# Mutating a minibinder against 2-phospho-L-lactate guanylyltransferase

The target is bacterial 2-phospho-L-lactate guanylyltransferase.

Target sequence: MNKLGIFVKQPTAGRVKTRLARDIGDENAAALYEAFLQSVTLRFAATGDQRSLCYAPAEATPYFEQLAGADYQLWQQPEGDLGARLHGFFAEHLVAAEDRVIVIGSDSPTLPEEYIERGFELLNEADCVVGPAADGGYYLIGMRGRLLPIFAGIAWSGATVLGQTVSRIVDAGATLAMLPVWYDVDTAEDLRLLRGHVRALRHAQSPLNLDAVAQILDKLTDDPY

Starting binder: GDPAYEFAKIFRDMADGLGVDDDDIENLVNKLYDIFDEEDDPVKAISKFMEVFPEFLAERRNR

All structures and binding effects here are predicted by computer rather than measured in a lab.

## Design 1: D13->L

Q: The binder's D13, on helix 1, forms a salt bridge with target R199. What does leucine do there?

A: The predicted effect is strongly negative, with no reliable binding position. Leucine cannot pair with arginine's charge, which may contribute.

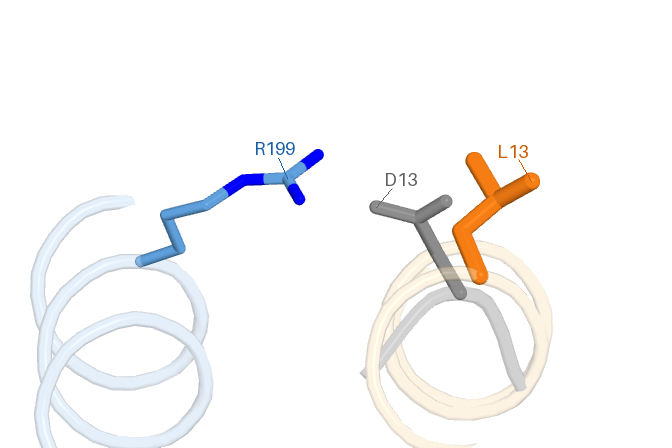
D13->L overlaid on the parent's pose near target R199, with the old side chain gray, the new one orange and the target blue. Only one of the repeated predictions is pictured each time, with dashes for its possible hydrogen bonds; the text goes by what most predictions agree on, which may be fewer bonds.

## Design 2: E6->H

Q: Binder E6 rests against target H203. Can histidine take its place?

A: The binder loses its defined placement, a strongly negative predicted effect. Perhaps H203 prefers an acidic neighbor.

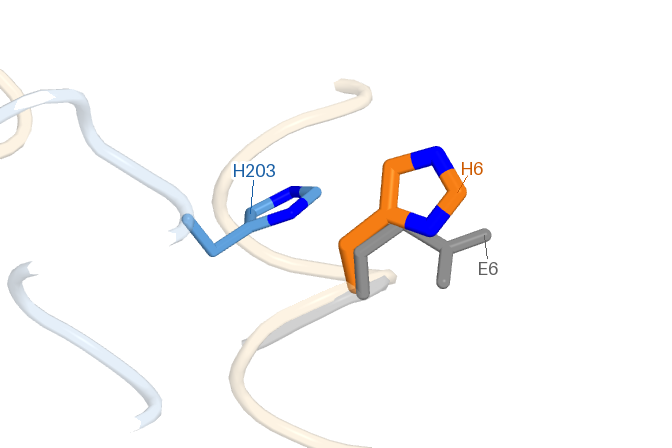
E6->H overlaid on the parent's pose, beside target H203.

## Design 3: G17->A

Q: On helix 1, G17 only grazes target R192. What happens with alanine?

A: The predicted effect is negative. The modelled complex is uncertain, so contacts offer no explanation.

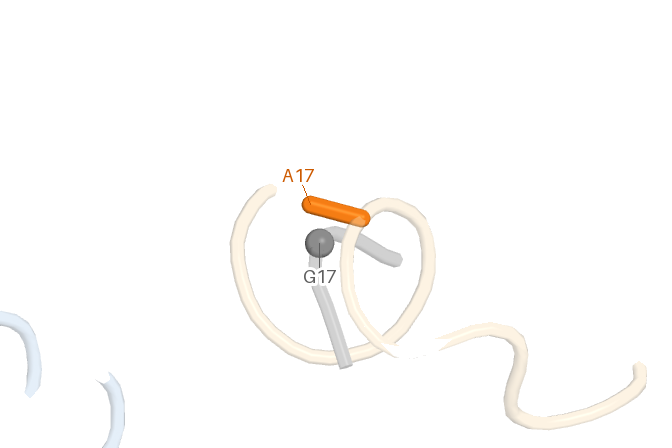
G17->A overlaid on the parent's pose.

## Design 4: A58->K

Q: Binder A58, on helix 3, lightly brushes target A134. How does lysine fare?

A: The prediction is strongly negative, and no clear binding mode emerges. A long, charged side chain may fit poorly beside this target loop.

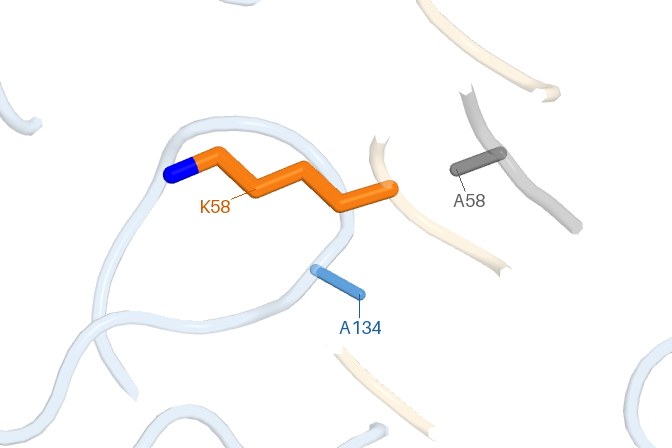
A58->K beside target A134.

## Design 5: E55->R/L57->F/R61->P

Q: Binder E55 touches target V181, L57 meets target L193, and R61 pairs with target E189. What if they become arginine, phenylalanine and proline?

A: Their joint predicted effect is negative, leaving the placement unsure. Proline removes a charge and may disturb helix 3, though no mutation is isolated.

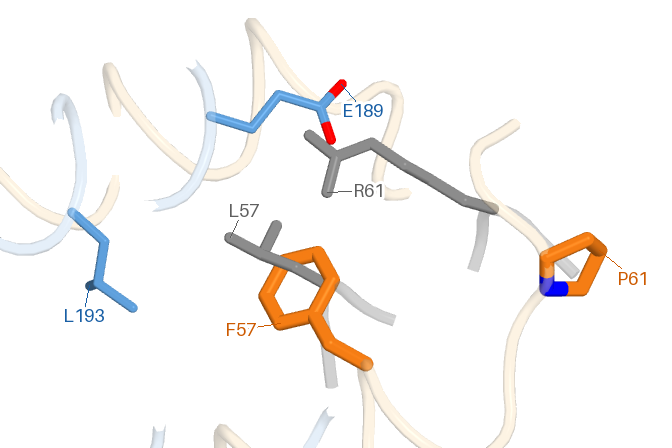
R61->P and L57->F with target E189 and L193.

## Design 6: E51->R

Q: Binder E51 hydrogen-bonds to target Y115 and lies against Y115, P180 and W182. Does reversing its charge matter?

A: The predicted effect is about neutral, so the parent stays. R51 keeps P180 and W182 but loses Y115. Binder I10 gains target G196, while binder P42 leaves target A204. Packing may matter more than charge here.

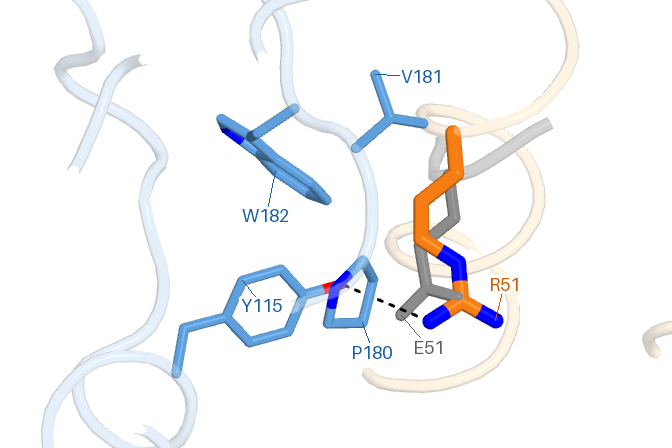
E51->R among target Y115, P180, V181 and W182.

## Design 7: D13->N/E51->F/E55->R

Q: These binder acids meet target R199, the Y115/P180/W182 patch and V181, respectively. What comes of substituting asparagine, phenylalanine and arginine?

A: A strongly negative predicted effect follows, without a dependable pose. The large shift in charge is one possible cause.

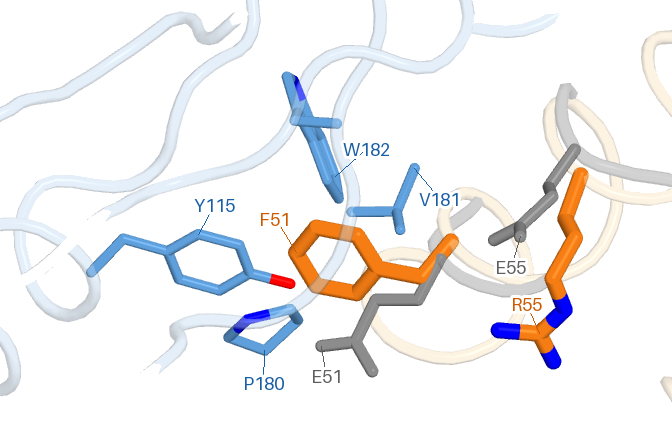
E51->F and E55->R overlaid on the parent's pose, near target Y115, P180, V181 and W182.

## Design 8: S47->Q

Q: On helix 3, S47 just skims target P112, Y115 and W182. What does glutamine change?

A: The predicted effect is strongly positive, and this design becomes the parent. Q47 sits against P112 and W182 and hydrogen-bonds to target E114, while binder I10 picks up target G196. The longer polar side chain probably spans a gap that serine leaves open.

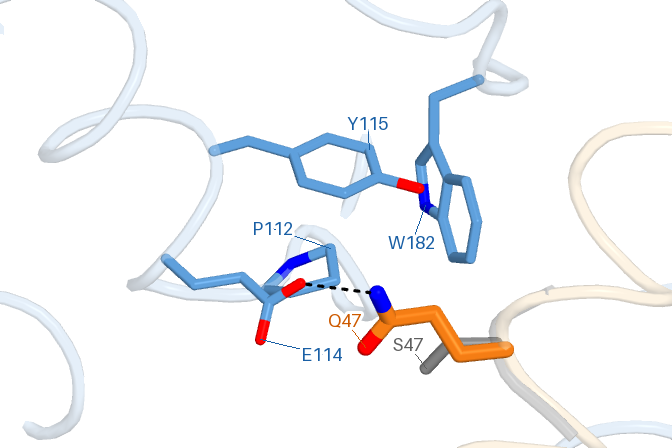
S47->Q with target P112, E114, Y115 and W182.

## Design 9: E6->P/F7->N/L18->R

Q: Along helix 1, E6 contacts target H203, F7 target A200, and L18 target E189 and R192. How do proline, asparagine and arginine compare?

A: Against the new parent, the predicted effect is strongly negative and the docking uncertain. Helix strain, lost hydrophobic contact or repulsion from R192 could each contribute.

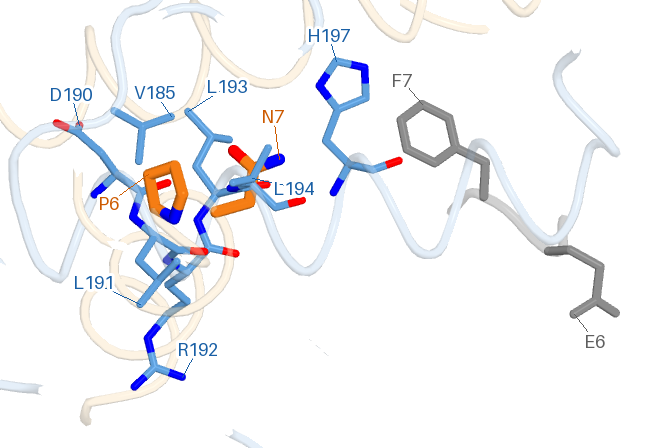
F7->N and E6->P overlaid on the parent's pose, with target residues including R192, L193 and H197.

## Design 10: L18->E/I46->V/Q47->M

Q: Binder L18 touches target E189 and R192, I46 covers target A200 and L201, and Q47 engages target P112, E114 and W182. What about glutamate, valine and methionine?

A: This combination is strongly negative in the prediction, with no settled complex. Glutamate may repel E189, valine has less reach, and methionine cannot donate glutamine's hydrogen bond, but their shares are unknown.

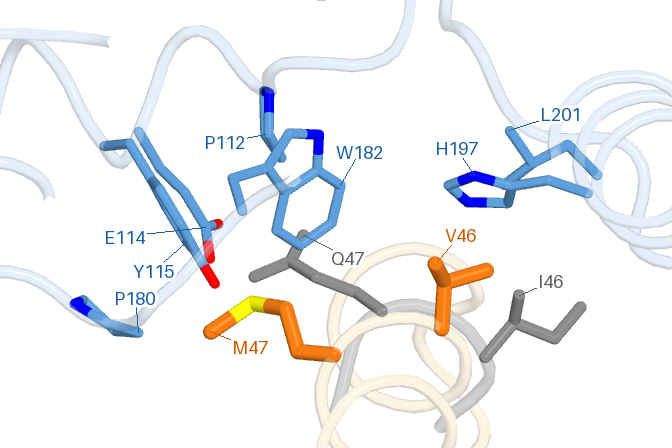
I46->V and Q47->M with target residues including E114, W182 and L201.

## Design 11: I10->Y/M50->G/E51->R

Q: Binder I10 lies on target G196, R199 and A200; M50 nestles among target W182, Y183, L193 and H197; E51 meets target Y115, P180 and W182. What do tyrosine, glycine and arginine bring?

A: They bring a strongly negative predicted effect and no trustworthy placement. Since E51->R alone is neutral in the earlier parent, suspicion falls on crowding at position 10 or a cavity at 50.

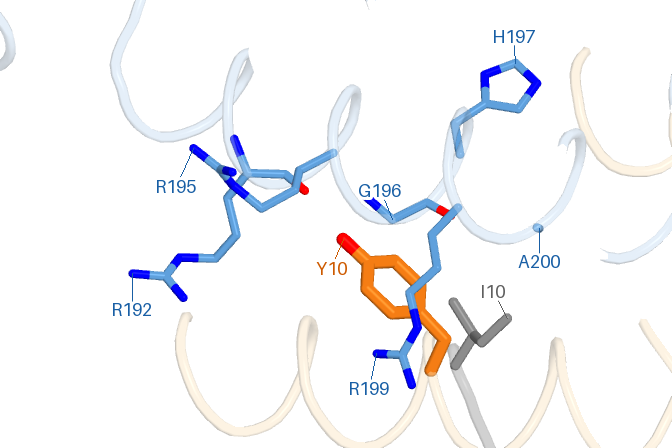
I10->Y overlaid on the parent's pose, near target residues including G196, R199 and A200.

## Design 12: D21->S

Q: D21, in a binder loop, makes no lasting contact with the target. Does serine make a difference?

A: The predicted effect is essentially neutral, and the parent keeps D21. Serine also lacks a regular partner, which probably explains the tie.

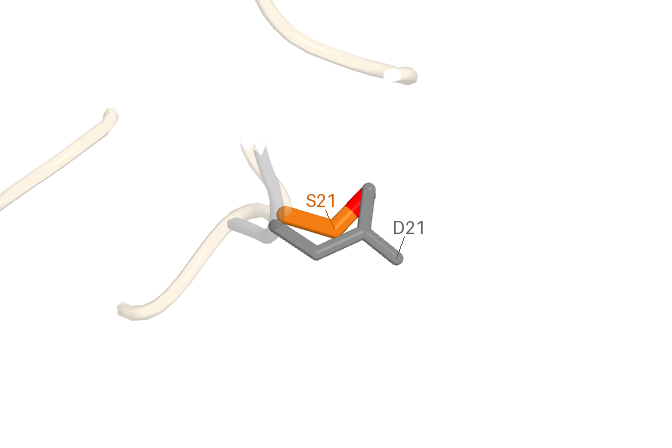
Close-up of the binder's D21->S.

## Design 13: E6->Y/L18->R/I46->A

Q: Binder E6 adjoins target H203, L18 target E189 and R192, and I46 target A200 and L201. What results from tyrosine, arginine and alanine?

A: The prediction comes out strongly negative, with the pose unresolved. Alanine may leave a hydrophobic gap, although either accompanying mutation could be responsible.

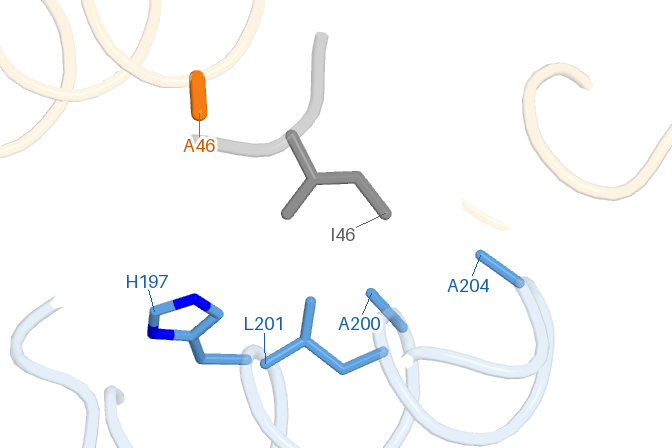
I46->A overlaid on the parent's pose, with target H197, A200, L201 and A204.

## Design 14: G17->Y

Q: In the current parent, G17 has a backbone hydrogen bond to target R192. How does tyrosine do?

A: Its predicted effect is strongly negative. Y17 leans on target R192 and P224, but the hydrogen bond disappears, as do binder D13's salt bridge to target R199 and binder A58's contact with target A134. The ring may nudge the binder out of place.

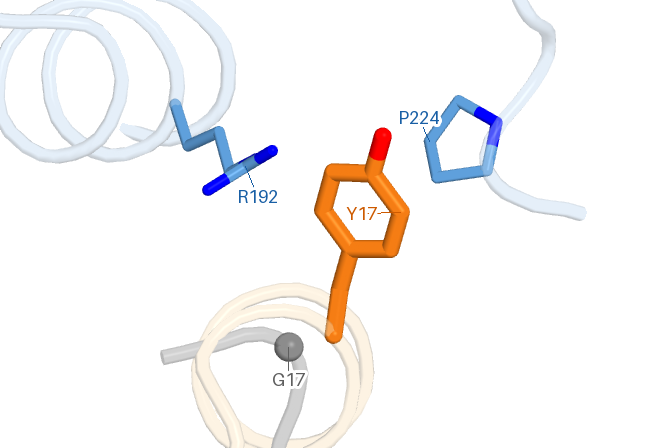
G17->Y with target R192 and P224.

## Design 15: G17->E/Q47->N/P54->S

Q: Binder G17 hydrogen-bonds to target R192, Q47 meets target P112, E114 and W182, and P54 rests on target Y183 and L193. What happens with glutamate, asparagine and serine?

A: The predicted effect is positive, making this the parent. E17 only brushes R192, N47 hydrogen-bonds to target H197, and S54 contacts target V181 and W182. Binder R61 gains target D135. Meanwhile, the binder gives up D13's salt bridge, L18's contact with target R192 and E51's packing against target Y115. Removing proline may relax helix 3, but no single mutation can take the credit.

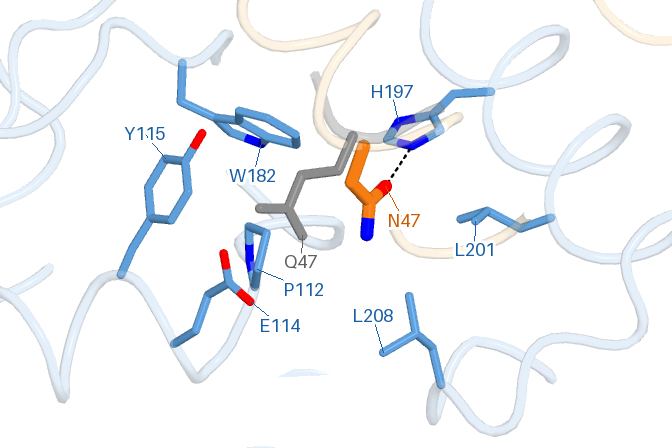
Q47->N with target residues including P112, E114, W182 and H197.

## Design 16: I10->K

Q: Binder I10 sits over target G196, R199 and A200. What does lysine do here?

A: The predicted effect is strongly negative. K10 finds no consistent partner and binder E6 loses target H203, although binder V43 gains target A204. A positive charge probably suits neither this nonpolar patch nor nearby R199.

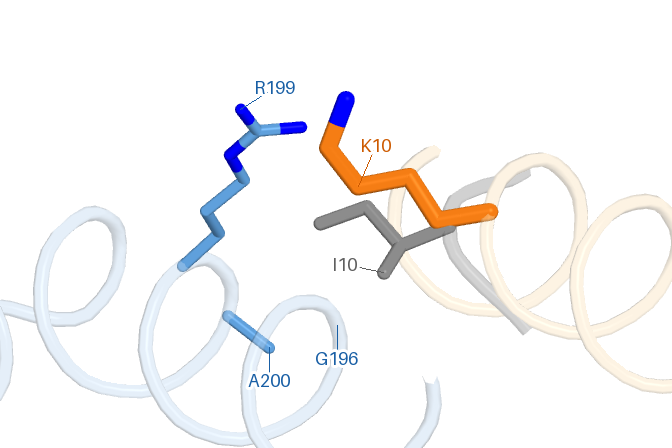
I10->K with target G196, R199 and A200.

## The resulting binder

Design 15 is the overall best, with a strongly positive predicted effect relative to the start. It carries G17->E/S47->N/P54->S, reaching N47 by way of glutamine.

Final sequence: GDPAYEFAKIFRDMADELGVDDDDIENLVNKLYDIFDEEDDPVKAINKFMEVFSEFLAERRNR

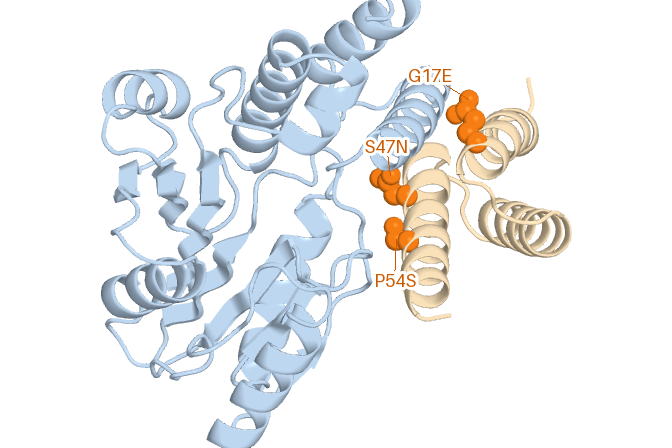
The final complex, with the target pale blue, the binder pale orange and side chains that differ from the start as orange spheres.

## What this target wants

The predictions favor hydrophobic side chains along the target helix from L193 to A204. The binder supplies F7, I10 and M14 from helix 1, and I46, M50 and F53 from helix 3, with M50 also reaching target W182 and Y183. Of these, only I10 is tested alone.

Beside that core, they favor a hydrogen-bonding amide at binder position 47: glutamine reaches target E114, and asparagine, in its combination, reaches target H197. Binder position 51 accepts a long side chain of either charge, 54 accommodates serine, and R61 finishes against target A134 and D135.

The predictions argue against lysine at binder positions 10 and 58, histidine at 6, and alanine or tyrosine at 17, where glutamate is tolerated in combination. Leucine at 13 is also disfavored, even though the final design does without that position's salt bridge.